The starting design is a nanobody that lies across the helices of the GntR-type helix-turn-helix domain of BphR, from Paraburkholderia xenovorans, with its CDR3 loop reaching the neighbouring strands.

Target sequence: RSLIEATFQRLRADIVEGRLAAGSRLAIEDLKSRYEVSGGTVREALSLLVANNLVQTQAQRGFHVTPM

Starting nanobody: QVQLVESGGGSVQAGGSLRLSCAASGVIFNRYAMGWFRQAPGKQREFVAAILVSSGFAYYADSVKGRFTITRDNAKNTMYLQMDSLKPEDTAVYYCNAVEVSSGDYQPTYWGQGTQVTVSS

Folding the sequences together gives this model.
């Protein structure tokens, strides 16, 4: 299992299981520390979660877990 | 200018197969996550499958896992959705999207116009 796959699954699980709350802000630096991966890996995982609608992104507002 | 064009939709009988295409222009294809969503009449748009173009890592909704396969062809800047064992419940307009993997904290998202898939019993 690649690093991106592992990171994606950990992030997805934390969202689905509520460890990262619906509607909450996702800061890149916090996610890097949480999963011990590079910013590039975090951004790739986030892109899949945006494409999966579990994460939303807006200019000037960053990333958020999709509200309930 | 990023543009996404879906094709390959149509009508088939239950148990049949279709292959959808999403051709991307105006992009560095390897810098995108790409996906498929679908919307049936009276329902909310739902996730189907997504792929990270750089690595080929794909993720599927539980409802299509084992029946649908998402792939990409970097030479053609095109993503595909192979849909096998189609069911009437798969009837929907299918939309592709593309999410730019950026260095910032915003990832632009682009959508296609949609292609109709109709599965009759």
């Amino acid at each position: 299992r690649s690093l991106i796959e592992a990171t994606f699954q950990r992030l997805r699980a934390d969202i689905v299981e509520g460890r990262l709350a619906a509607g909450s802000r996702l800061a890149i630096e916090d996610l890097k520390s949480r999963y011990e991966v590079s910013g590039g890996t975090v951004r790739e995982a986030l892109s899949l979660l945006v494409a999966n609608n579990l994460v939303q992104t807006q200019a000037q507002r960053g990333f958020h877990v999709t509200p309930m | 200018q990023v543009q996404l064009v879906e094709s390959g939709g149509g009508s088939v009988q239950a148990g049949g197969s279709l292959r959808l295409s999403c051709a991307a222009s105006g992009v560095i294809f390897n810098r995108y996550a790409m996906g498929w969503f679908r919307q049936a009449p009276g329902k909310q748009r739902e996730f189907v499958a997504a792929i990270l173009v750089s690595s080929g890592f794909a993720y599927y909704a539980d409802s299509v896992k084992g029946r649908f396969t998402i792939t990409r062809d970097n030479a053609k800047n095109t993503m595909y959705l192979q849909m096998d064992s189609l069911k009437p419940e798969d009837t929907a307009v299918y939309y592709c999207n593309a999410v730019e993997v950026s260095s910032g904290d915003y990832q632009p998202t682009y959508w296609g116009q949609g292609t109709q898939v109709t599965v009759s019993s």

Residues are numbered sequentially along each chain, not by an antibody scheme. All structures and outcomes here come from computational predictions of the interface, not from measurements.

The binder's A33, L52 and F57 surround target L48, while framework F37 and F47 meet target N52. Binder S54 and Y59 hydrogen-bond to target E44 and R12, respectively. In CDR3, V99 rests on target S47, V50 and A51, the backbone of residues 102 to 104 holds target R43, and Y106 and Q107 reach the strands. Each mutant is compared with its parent, the best design so far.

Does S55P/Y106L damage the interface? Binder S55 grazes target I4, and Y106 lies on target T57, Q58 and A59. Yes, predicted binding suffers greatly. The mutant has no reliable placement, so contacts cannot explain the loss.

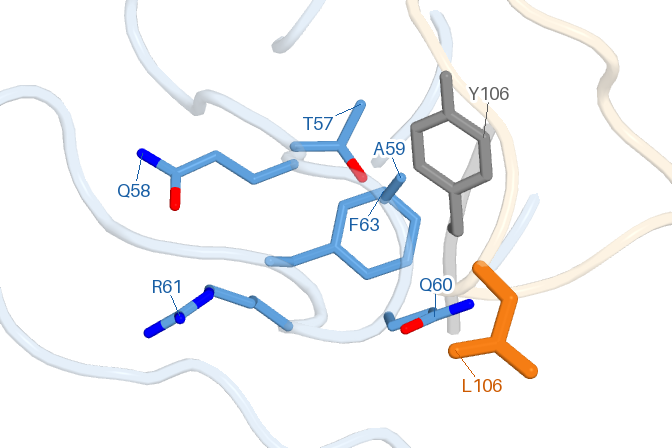
Y106L near target T57, Q58 and A59, with the old side chain gray, the new one orange and target residues blue. Throughout, dashed lines are the polar contacts of just the one model drawn; the text counts only contacts that most of the models share.

Is S102P/Y106V better, worse or equivalent? The S102 backbone bonds to target R43, and Y106 covers target T57 to A59. It is predicted to be far worse. P102 touches target R43 and F63 without that bond, and V106 makes no lasting contact, perhaps because valine is too short.

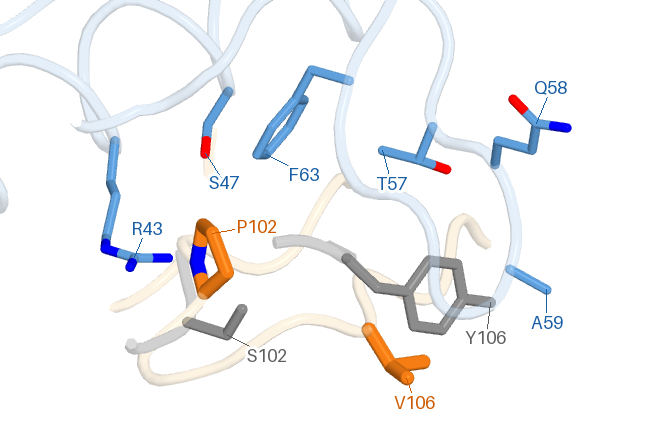
S102P/Y106V with target R43, T57, Q58, A59 and F63.

What does A50R/F57Y/G104T do to affinity? A50 brushes target L48 and A51, F57 sits on target E5, F8 and L48, and the G104 backbone bonds to target R43. Predicted affinity falls sharply. No dependable pose emerges, though arginine may be too large for the space around position 50.

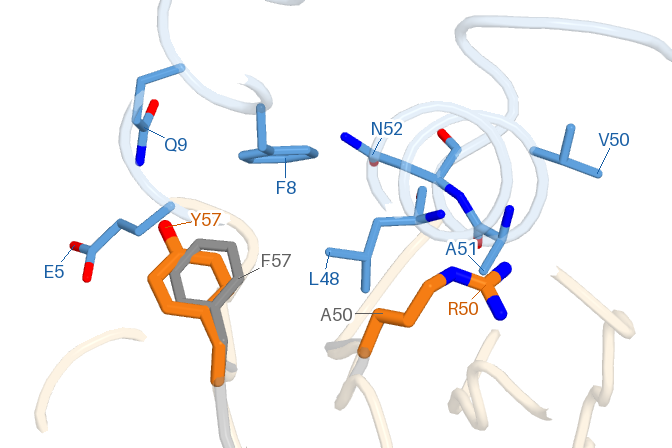
A50R and F57Y laid onto the parent's pose, near target E5, F8, L48 and A51.

Does S102T/D105N harm binding? S102 has its backbone bond to target R43, and D105 skims target R25, T57, G62 and F63. No, predicted binding improves, and this mutant becomes the parent. T102 now only brushes target R43, while N105 lightly touches target I28, R43 and the strands. These contacts do not explain the gain.

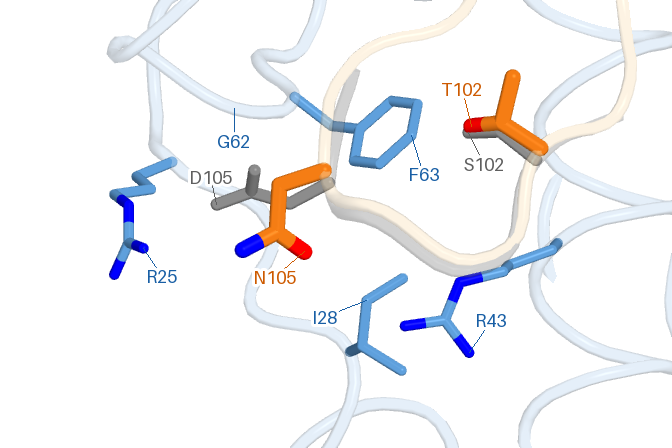
S102T/D105N with target R25, I28, R43, G62 and F63.

How does I51W/N97Q/V99A compare with the parent? I51 grazes target L48, N97 grazes target A51, and V99 rests on target S47, V50 and A51. It is modelled as a much worse binder. Its placement is uncertain, but shrinking V99 or forcing in tryptophan could spoil the fit.

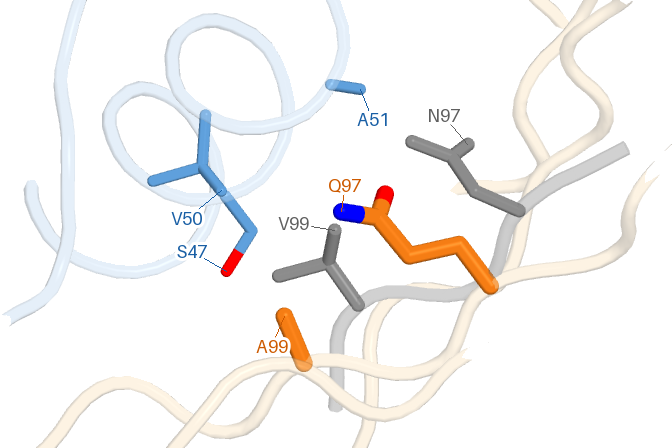
N97Q and V99A beside target S47, V50 and A51.

How does V101F/T102S affect affinity? V101 presses against target R43 and E44, and T102 brushes R43. Expected affinity drops steeply. Both positions keep their contacts, but binder L52 loses target I4 and E44, suggesting that the larger ring may displace CDR2.

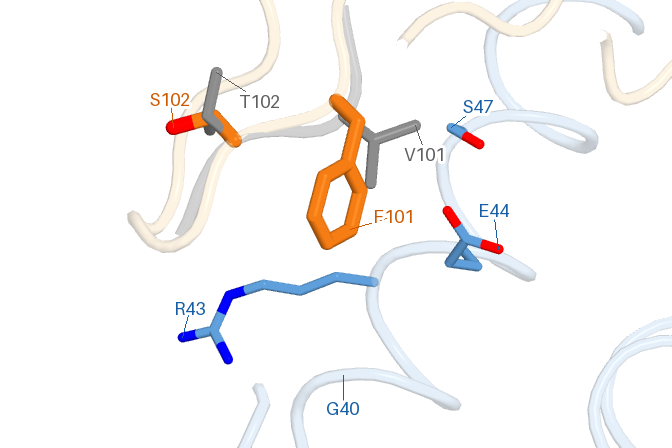
V101F/T102S with target R43, E44 and S47.

Does I51F/S55T/V101F weaken the interface? I51 and S55 lightly touch target L48 and I4, respectively, and V101 meets target R43 and E44. Yes, predicted binding is far weaker. F51 and T55 stay marginal, while F101 lies on target E44 and S47. A second loss involving F101 hints that the ring fits poorly.

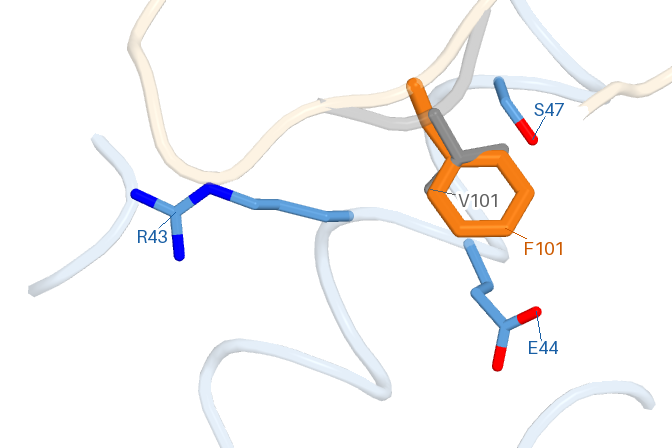
V101F beside target R43, E44 and S47.

Is G104A/Y106F a better binder, a worse one or the same? The G104 backbone bonds to target R43, and Y106 covers target T57 to A59. It is predicted to be worse. F106 keeps those contacts, but A104 loses the bond. Either that or the missing tyrosine hydroxyl could be responsible.

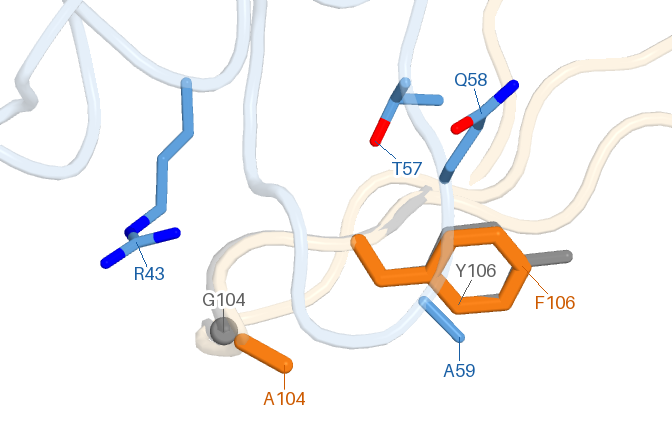
G104A/Y106F with target R43, T57, Q58 and A59.

What happens to affinity with F57R/N105L? F57 sits on target E5, F8 and L48, and N105 skims target I28, R43 and the strands. Computed affinity is much lower. The complex cannot be modelled with confidence, though arginine seems a poor match for the nonpolar target F8 and L48.

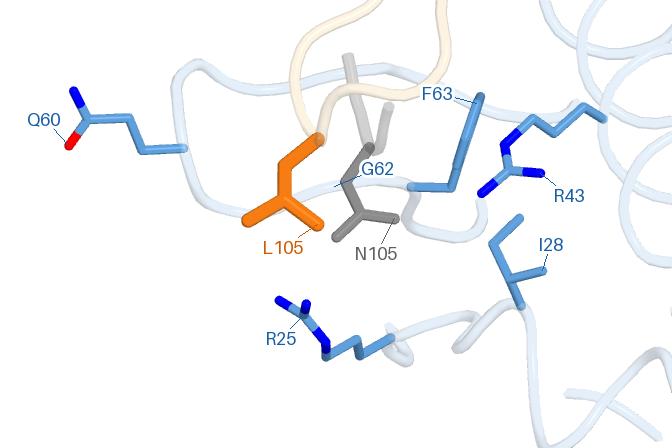
N105L near target I28, R43, G62 and F63.

Does S103T/Y106D hurt binding? The S103 backbone bonds to target R43, and Y106 lies along target T57 to A59. Yes, binding is expected to suffer badly. T103 keeps its bond, but D106 retains only target A59, and binder Q107 loses its bonds to the target helix. Small, charged aspartate probably cannot replace the ring's broad surface.

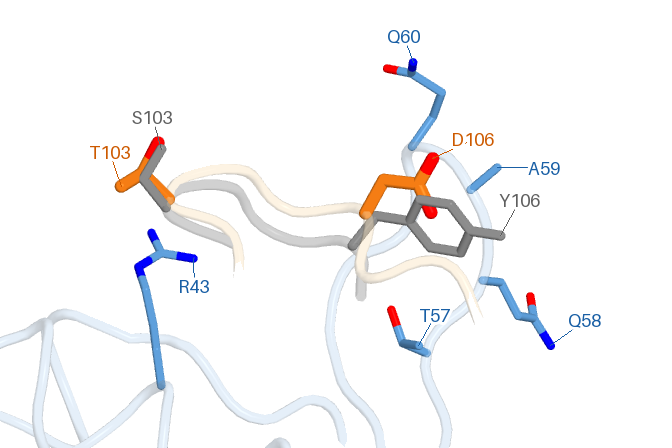
S103T/Y106D with target R43, T57, Q58 and A59.

Where does L52W/V99W/G104H stand against the parent? L52 contacts target I4, E44 and L48, V99 contacts target S47, V50 and A51, and G104 bonds to target R43. It is a far worse binder in the prediction. No convincing pose is found, possibly because the larger side chains overcrowd the interface.

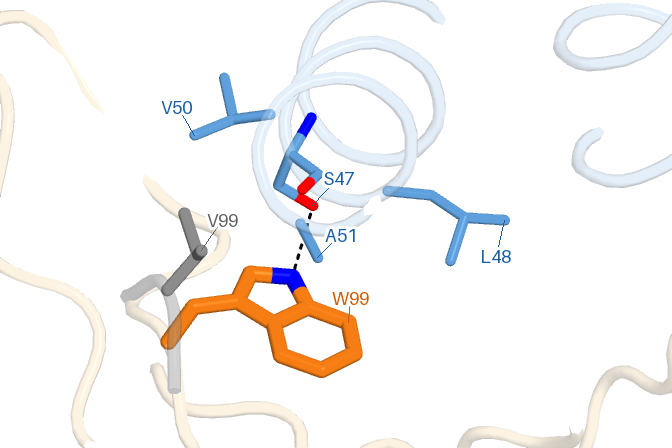
V99W beside target S47, L48, V50 and A51.

What does R31N/V101I/T109K do to affinity? R31 has no regular partner, V101 meets target R43 and E44, and T109 grazes target V50. Predicted affinity rises, and all three edits carry forward. N31 stays free, I101 rests on target R43 and S47, and K109 lies against target V50, hydrogen-bonding to its backbone and to target N53. Binder N97 gains a bond to the target A51 backbone, and the T102 backbone gains one to target R43. These bonds plausibly help, though no edit can be credited alone.

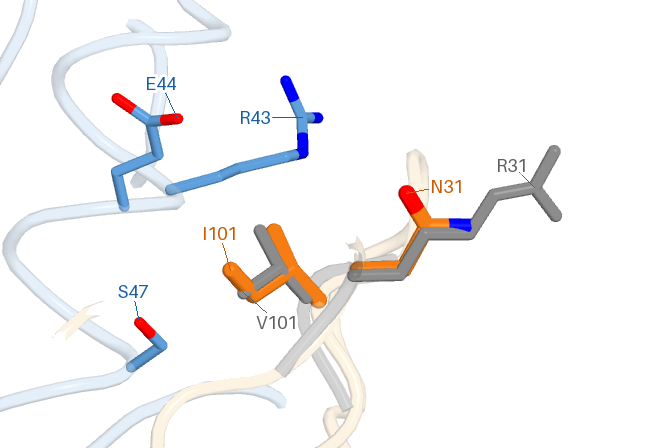
R31N and V101I, with target R43, E44 and S47.

Does F57Y/I101T/S103T damage the interface? F57 touches target E5, F8 and L48, I101 touches target R43 and S47, and the S103 backbone bonds to R43. Yes, predicted binding suffers heavily. Y57 adds a hydrogen bond to target Q9, but T101 trades target R43 for E44, and T103 loses its bond. The looser hold on R43 may outweigh the addition.

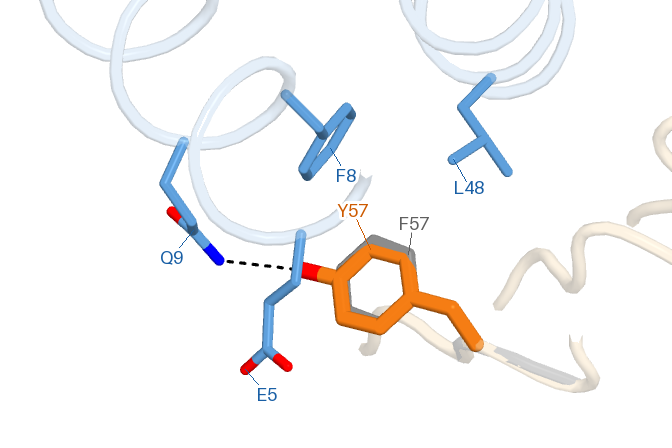
F57Y with target E5, F8, Q9 and L48.

Is Y32W/E100R better, worse or equivalent? Neither Y32 nor E100 touches the target consistently. It is computed to be far worse. The new residues make no steady contact either, and although binder L52 loses target I4, the cause remains unclear.

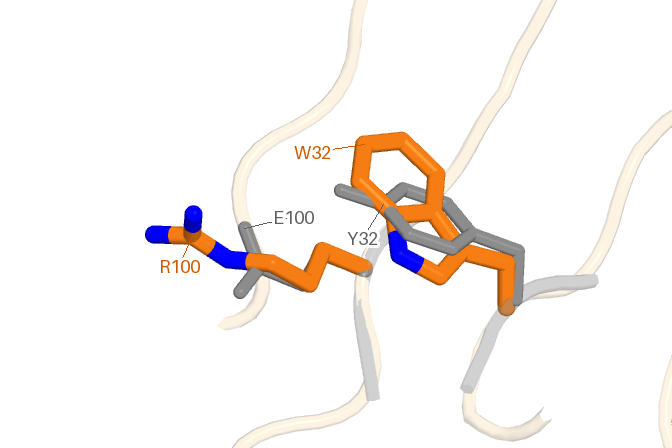
Y32W/E100R, with no target residue close enough to draw.

How does I101N/T102S/Y106D change affinity? I101 rests on target R43 and S47, T102 bonds to R43, and Y106 covers target T57 to A59. Modelled affinity falls a long way. N101 disengages, S102 only grazes target R43, and D106 keeps just target A59. Binder Y32 gains contacts, but N97 and K109 each lose a bond. Losing nonpolar surface probably unsettles CDR3.

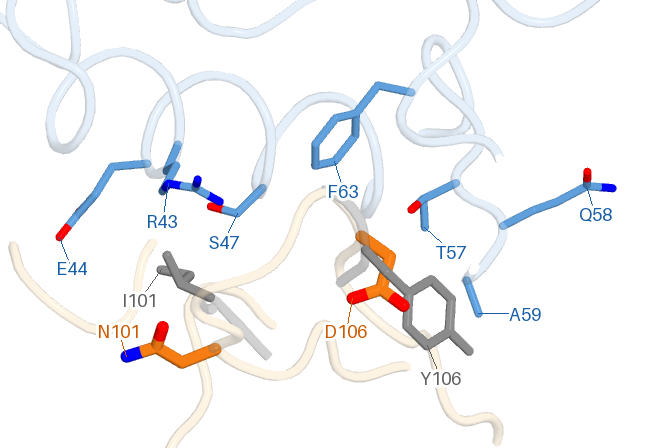
I101N and Y106D with target R43, S47, T57, Q58 and A59.

Does Y106M/K109F impair binding? Y106 spans target T57 to A59, and K109 bonds to target V50 and N53. Yes, predicted binding is much poorer. M106 reaches only target A59, and F109 touches V50 without hydrogen bonds. Binder N97 and Q107 also lose bonds. Both edits may contribute, since methionine lacks a flat ring and phenylalanine lacks a side-chain donor.

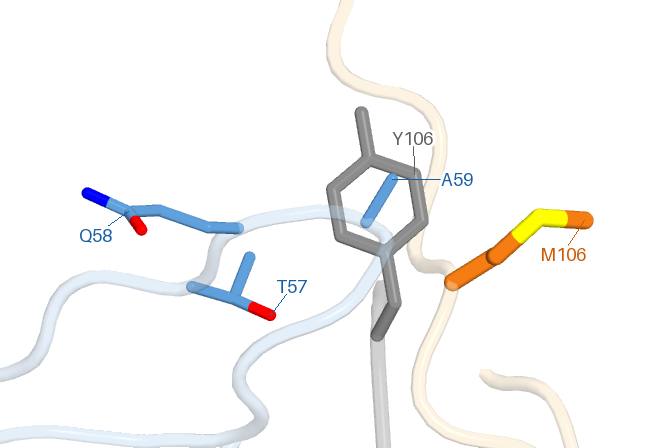
Y106M beside target T57, Q58 and A59.

How does V99P/I101T rate as a binder? V99 sits on target S47, V50 and A51, and I101 on target R43 and S47. It is predicted to be much worse. Neither replacement holds a contact, and binder N97, T102 and S103 lose their bonds. Proline's restricted backbone may reshape the loop.

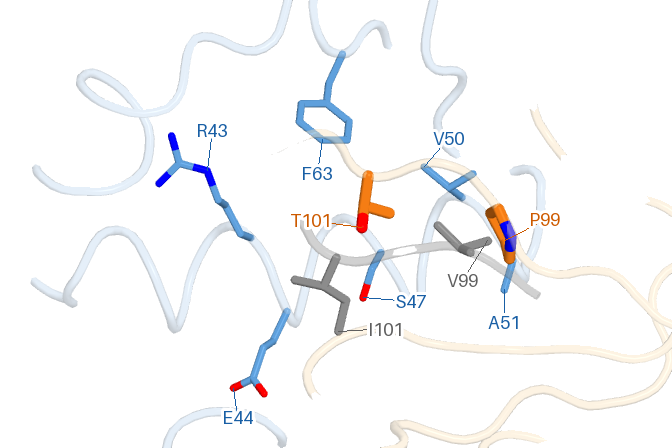
V99P/I101T with target R43, S47, V50 and A51.

What does E100R/Q107M do to affinity? E100 has no steady partner, while Q107 touches target S47 and F63, bonds to the backbone of target R43 and S47, and holds target T57 through its own backbone. Predicted affinity rises, and both edits are kept. R100 stays free. M107 gives up the bonds to the helix, keeps the one to T57, and nestles against R43, S47 and F63, so a flexible nonpolar chain may suit this pocket. E100R appears here too, which points tentatively to Y32W as the problem in Y32W/E100R.

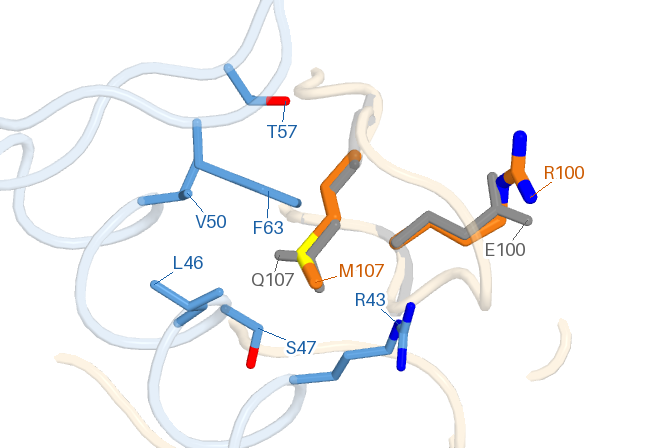
E100R/Q107M with target R43, S47, T57 and F63.

The best design overall carries R31N/E100R/V101I/S102T/D105N/Q107M/T109K. Its interface is confidently modelled, and it is predicted to bind far better than the start.

Final nanobody: QVQLVESGGGSVQAGGSLRLSCAASGVIFNNYAMGWFRQAPGKQREFVAAILVSSGFAYYADSVKGRFTITRDNAKNTMYLQMDSLKPEDTAVYYCNAVRITSGNYMPKYWGQGTQVTVSS

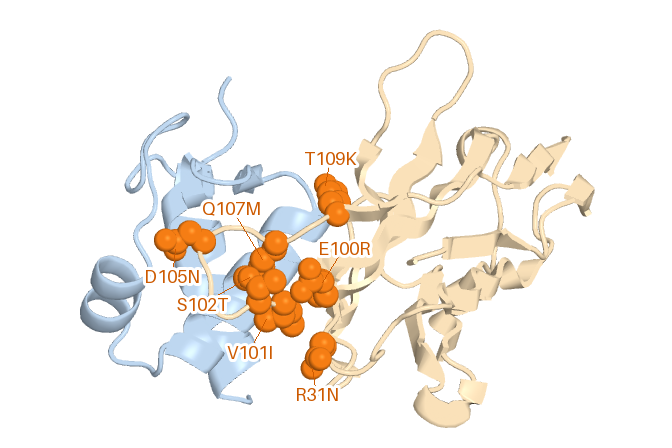
The final complex, with the target pale blue, the binder pale orange and side chains that differ from the start as orange spheres.

What does this target want from a binder? Because edits always come in groups, each preference is an inference. The predictions favor nonpolar cover for the target helix from R43 to N52, supplied by binder A33, F37, F47, L52, F57, V99 and I101, with S54 and Y59 adding hydrogen bonds to target E44 and R12. In CDR3 they favor medium, branched side chains at 99 and 101, a backbone at 102 and 103 that bonds to target R43, tyrosine at 106 across target T57 to A59, and methionine at 107 against target F63. Hydrogen-bond donors suit the helix's end, where binder N97 and K109 reach target V50, A51 and N53.

The predictions disfavor mutants that remove the ring at 106, put a polar or aromatic residue at 101, replace V99 with alanine, proline or tryptophan, enlarge G104 or positions 50 to 52, or exchange F57 for tyrosine or arginine. An extra hydrogen bond alone does not ensure better predicted binding, since the fit of the whole loop appears to matter more.